A proline sits where an exposed loop runs into a helix on the ribosome-associated translation inhibitor RaiA from the Patescibacteria group. This protein is the target, and the binder is an antibody Fv with a heavy and a light chain. All structures and binding effects here are computed rather than measured, so they may be mistaken.

Target sequence: MEIIFKSKNFSLTPSVEDYVQKKIKTLEKFLKNFNQETIKFEVEVGRTTYHHRSGDIFRAEINLSLGGRLLRAESEQDDLFAAIDEVRDDLEQEIKKFKAKKDTIFIRGARSIKKKFGLSGLARFKE

Starting binder: VH: EVQLVESGGGLVQPGRSLRLSCAASGFTLSNFVMNWVRQAPGKGLEWVSGIDWVTKTISYADSVQGRFTISRDNGKNSLYLQMNSLRAEDTALYFCAKLPWSAYSPNSGAVWGQGTMVTVSS VL: QSELTQPRSVSGSPGQSVTISCTGSSSDILSVYYVHWYQQHPGKAPKLLISGDSNRASGVPDRFSGSKSGNTASLTISGLQAEDEADYYCQSPKDMGAAIVFGTGTDVTVL

Residues are numbered sequentially along each chain, not by an antibody scheme. Each mutant is made from, and compared with, the best design so far, called the reference.

Problem: True or false: heavy S30G with heavy N31D strengthens predicted binding to the target.

Solution: False; predicted binding gets weaker. In CDR-H1, glycine loosens the backbone, while aspartate replaces a neutral amide with a negative charge. Neither the starting binder nor this mutant can be placed reliably on the target, so no particular contact explains the loss.

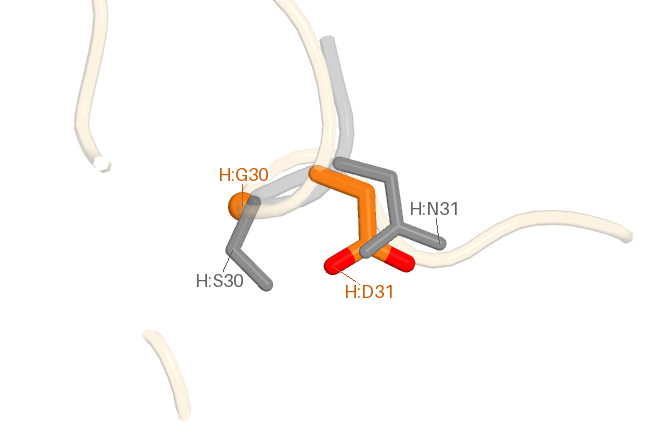
Heavy S30G and N31D, with the old binder laid onto the new pose, old side chains gray and new ones orange; target residues, blue in close-ups, are too distant to appear. Here and below, any dashes link polar atoms that lie close in one sampled model; the description keeps to bonds found in a majority of the models.

Problem: If light M96Y goes into the binder, is the modelled complex more or less stable?

Solution: Less stable, by prediction. A flexible methionine in CDR-L3 becomes a broad, rigid ring with a hydroxyl. The ring may be harder to accommodate, but the poses are too uncertain to show it.

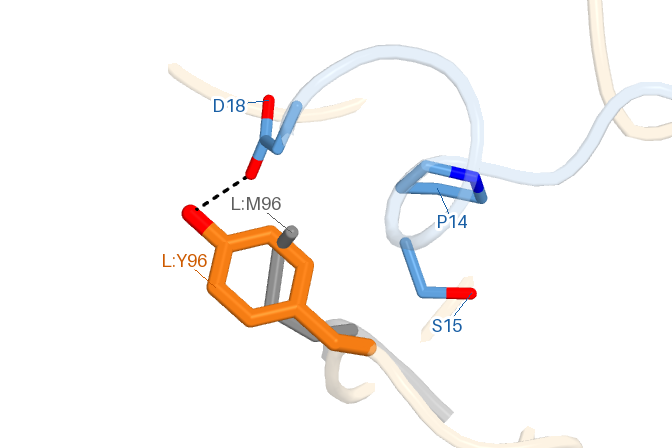
Light M96Y with target Pro14, Ser15 and Asp18.

Problem: Is heavy N31L together with heavy V54W harmful or helpful?

Solution: Harmful, the prediction suggests. Leucine removes side-chain hydrogen bonding at a CDR-H1 position, and tryptophan greatly enlarges a compact valine in CDR-H2. The added hydrophobic surface does not pay off, though either mutation could be responsible.

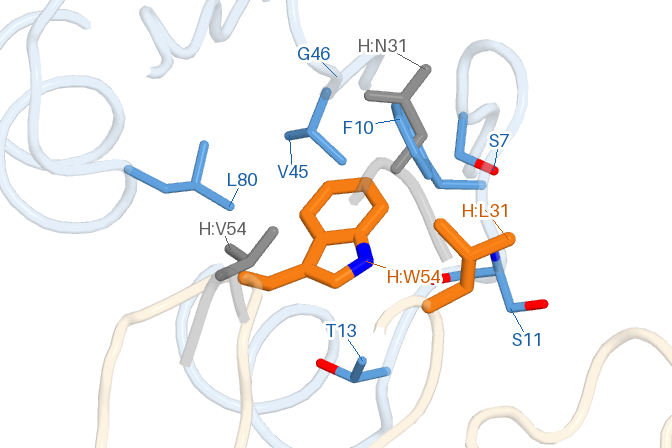
Heavy N31L and V54W with target residues including Phe10, Ser11 and Leu80.

Problem: I need a binder at least as good as the reference. Does heavy D52N clear that bar?

Solution: No, it is predicted to fall short. Asparagine keeps roughly the shape of this CDR-H2 aspartate but drops its charge and turns a hydrogen-bond acceptor into a donor. That suggests the carboxylate matters, although no partner for it can be identified.

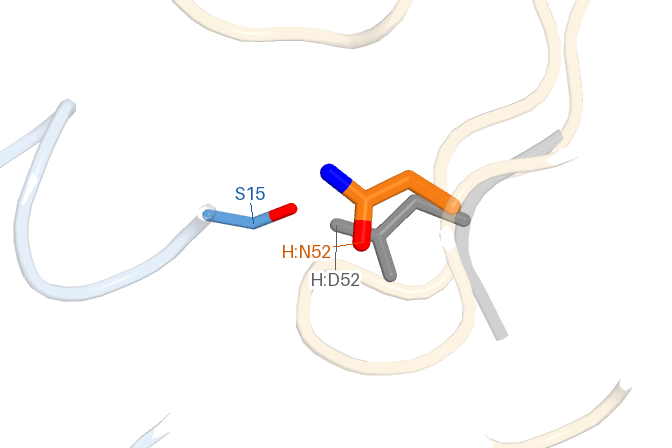
Heavy D52N with target Ser15, the old binder laid onto the new pose.

Problem: Is the mutant with heavy S102G and heavy A103I expected to bind more tightly than the reference?

Solution: No, it is expected to bind less tightly. One CDR-H3 position loses its hydroxyl and gains flexibility, while its neighbour gains a bulky, branched side chain. Either could reshape the loop, but there are no dependable contacts to check this against.

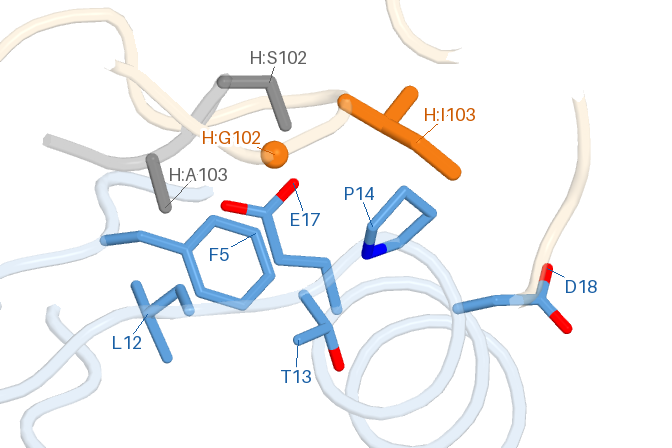
Heavy S102G and A103I with target residues including Phe5, Leu12, Pro14 and Glu17.

Problem: Does heavy T55H improve predicted binding to the target?

Solution: No, it makes predicted binding worse. A small, branched threonine in CDR-H2 gives way to a larger imidazole ring. Size or shape may be the difficulty, though the docking is too doubtful to tell.

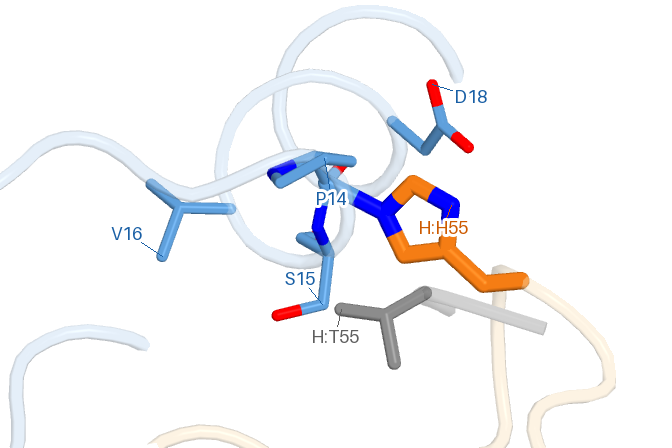
Heavy T55H with target Pro14, Ser15, Val16 and Asp18, the old binder superposed on the new pose.

Problem: True or false: light Y33K strengthens computed binding.

Solution: False; computed binding weakens. Lysine puts a flexible, positively charged chain where CDR-L1 has a flat aromatic face. Either the lost ring or the added charge could be costly, and the unsettled poses cannot separate the two.

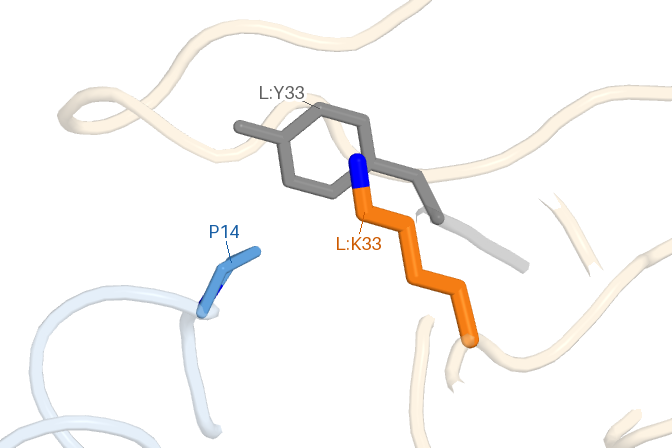
Light Y33K with target Pro14.

Problem: If heavy S30W and heavy T55D go into the binder, is the modelled complex more or less stable?

Solution: It is modelled as less stable. CDR-H1 gains a large indole in place of a small hydroxyl side chain, and CDR-H2 gains a negative charge. Replacing heavy Thr55 again accompanies a loss, but its share cannot be separated from the tryptophan's.

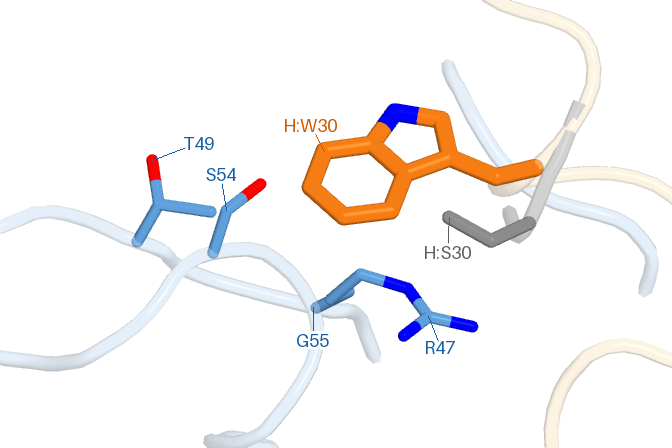
Heavy S30W with target Arg47, Thr49, Ser54 and Gly55.

Problem: Is heavy N31F combined with heavy V33N harmful or helpful?

Solution: Apparently harmful, as computed. In CDR-H1, one polar position becomes hydrophobic and one hydrophobic position becomes polar. Aspartate, leucine and phenylalanine have now all replaced heavy Asn31 in poorer mutants. This hints that its amide is useful, though each comes with a second mutation.

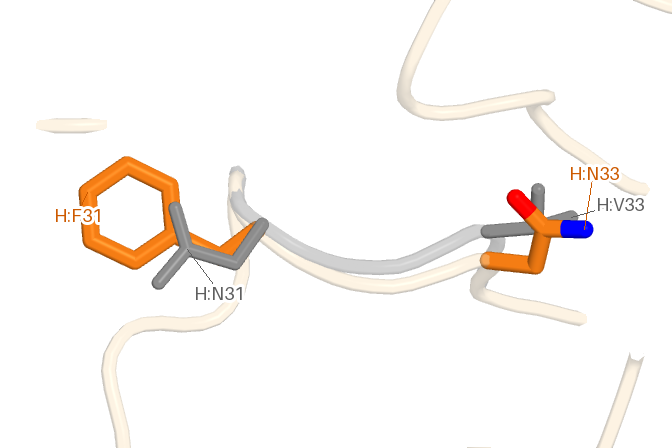
Heavy N31F and V33N, the old binder laid onto the new pose, with no target residue near enough to draw.

Problem: Does light Y33V give a binder at least as good as the reference?

Solution: No, its predicted binding falls short. Valine is hydrophobic and uncharged, yet it loses ground here as lysine does. The simplest inference is that both mutants miss something tyrosine supplies, perhaps its reach or its broad ring.

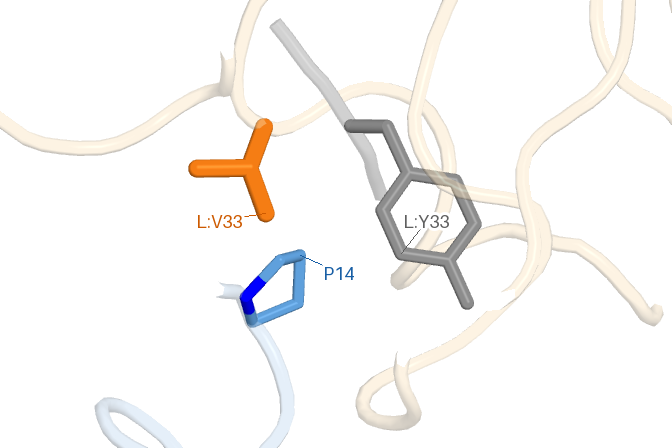
Light Y33V with target Pro14.

Problem: With heavy S102R and heavy S105V, is the binder predicted to hold the target more tightly than the reference does?

Solution: No, less tightly in the model. Two small CDR-H3 serines become a long, positively charged arginine and a nonpolar valine. Without a trustworthy pose, or either mutation tried alone, the cause stays open.

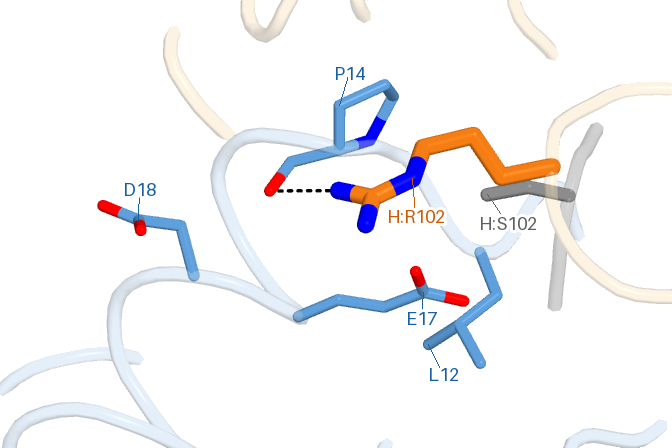
Heavy S102R with target Leu12, Pro14, Glu17 and Asp18.

Problem: Does heavy T55S with light Y33R improve predicted binding?

Solution: No, predicted binding worsens. Serine keeps the threonine's hydroxyl but drops its methyl, and arginine replaces the tyrosine ring with a charged group. Both positions suffer from other substitutions made singly, so either may contribute. No mutation so far is carried forward, and the starting binder remains the reference.

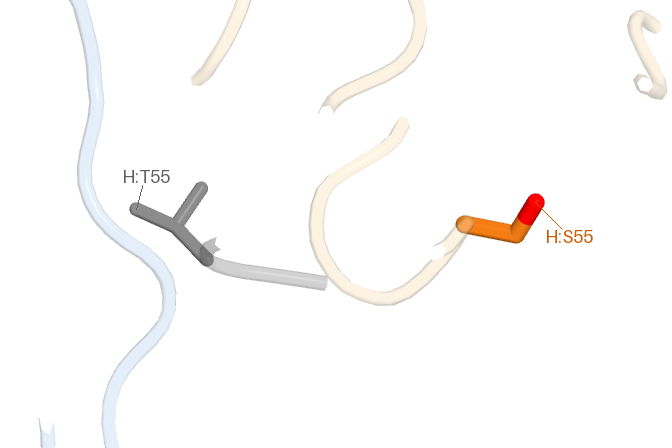
Heavy T55S, the old binder superposed on the new pose, with no target residue close enough to show.

Problem: True or false: heavy S105E strengthens predicted binding to the target.

Solution: True, predicted binding improves by a large margin. The reference has no reliable placement, whereas this mutant settles on the target, its CDR-H3 glutamate just grazing target Ser7, Phe10, Ser11 and Leu12. Glutamate reaches farther than serine and accepts hydrogen bonds well, which may suit a loop with exposed backbone amides. Such light contacts do not by themselves explain the size of the gain. Heavy S105E is kept, and this mutant becomes the reference.

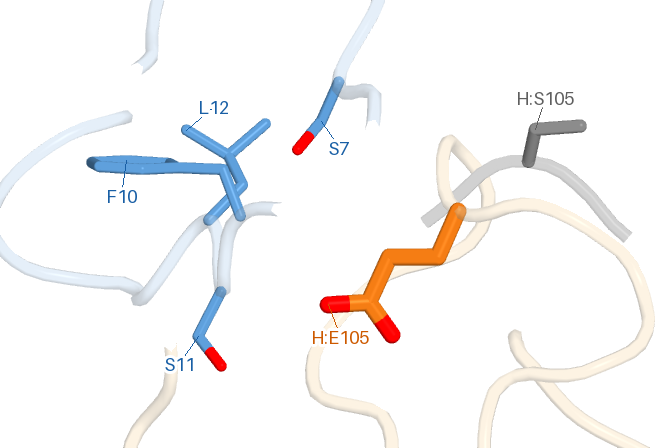
Heavy S105E with target Ser7, Phe10, Ser11 and Leu12.

Problem: If heavy S30Q and heavy P106D go into this reference, is the modelled complex more or less stable?

Solution: More stable, by prediction. In CDR-H1, heavy Ser30 hydrogen-bonds to target Arg47 through both backbone and side chain. Glutamine keeps the backbone bond, lies against that arginine and extends its side-chain hydrogen bonding to target Asp56 instead.

In CDR-H3, heavy Pro106 makes no lasting contact with the target. Aspartate there rests against target Lys8 and forms a backbone-to-backbone hydrogen bond with target Ser7. Nearby, heavy Tyr104 gains its own backbone bond to the same serine, and heavy Ser102 now touches target Leu12. Proline lacks a backbone NH and restricts the chain, so removing it plausibly lets the two loops pair, while a negative charge may be welcome beside the lysine. Neither mutation is tested alone, so the gain belongs to the pair, and both are kept.

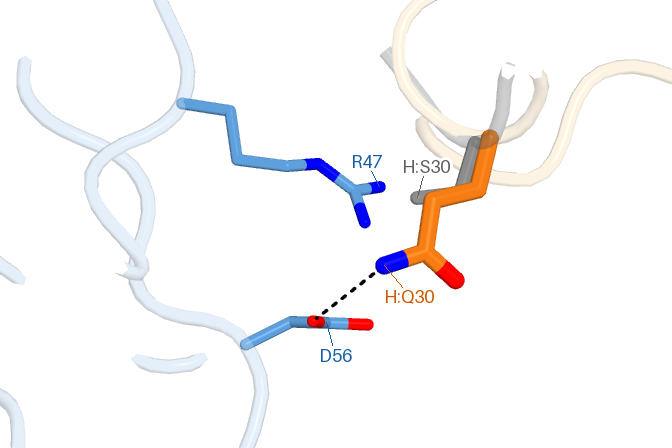
Heavy S30Q with target Arg47 and Asp56.

The best design overall carries heavy S30Q, S105E and P106D. It is predicted to bind far better than the starting binder, with moderate confidence in its interface.

Final binder: VH: EVQLVESGGGLVQPGRSLRLSCAASGFTLQNFVMNWVRQAPGKGLEWVSGIDWVTKTISYADSVQGRFTISRDNGKNSLYLQMNSLRAEDTALYFCAKLPWSAYEDNSGAVWGQGTMVTVSS VL: QSELTQPRSVSGSPGQSVTISCTGSSSDILSVYYVHWYQQHPGKAPKLLISGDSNRASGVPDRFSGSKSGNTASLTISGLQAEDEADYYCQSPKDMGAAIVFGTGTDVTVL

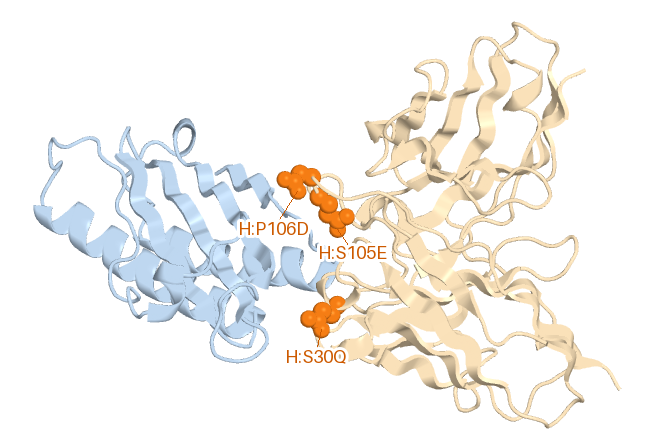
The whole final complex, with the target pale blue, the binder pale orange and the side chains of heavy S30Q, S105E and P106D as orange spheres.

The predictions favor a binder whose CDR-H3 follows the target loop from Ser7 to Leu12 and bonds to its backbone. Glutamate at heavy 105 has the clearest support, and in the final model it hydrogen-bonds to the backbone of target Leu12. Heavy Tyr104 and Asp106 pair with the backbone of target Ser7, while the tyrosine also covers target Phe5, Leu12 and Glu17.

In CDR-H1, the favored design has neutral amides. Heavy Gln30 spans target Arg47 and Asp56, and heavy Asn31 hydrogen-bonds to that arginine and to the backbone of target Asn9 and Ser11. In CDR-H2 it has compact, branched side chains: heavy Val54 against target Phe10, Phe58 and Leu80, and heavy Thr55 against target Phe81. Target Pro14, at the head of the helix, meets aromatic and nonpolar surfaces from heavy Trp101 and light Tyr33, Pro93 and Met96.

The predictions argue against lysine or valine at light 33, tyrosine at light 96, histidine at heavy 55 and asparagine at heavy 52, although even the final contacts leave that last loss unexplained. More tentatively, since the evidence comes from paired mutations, they discourage replacing heavy Asn31 or adding hydrophobic bulk to the heavy loops.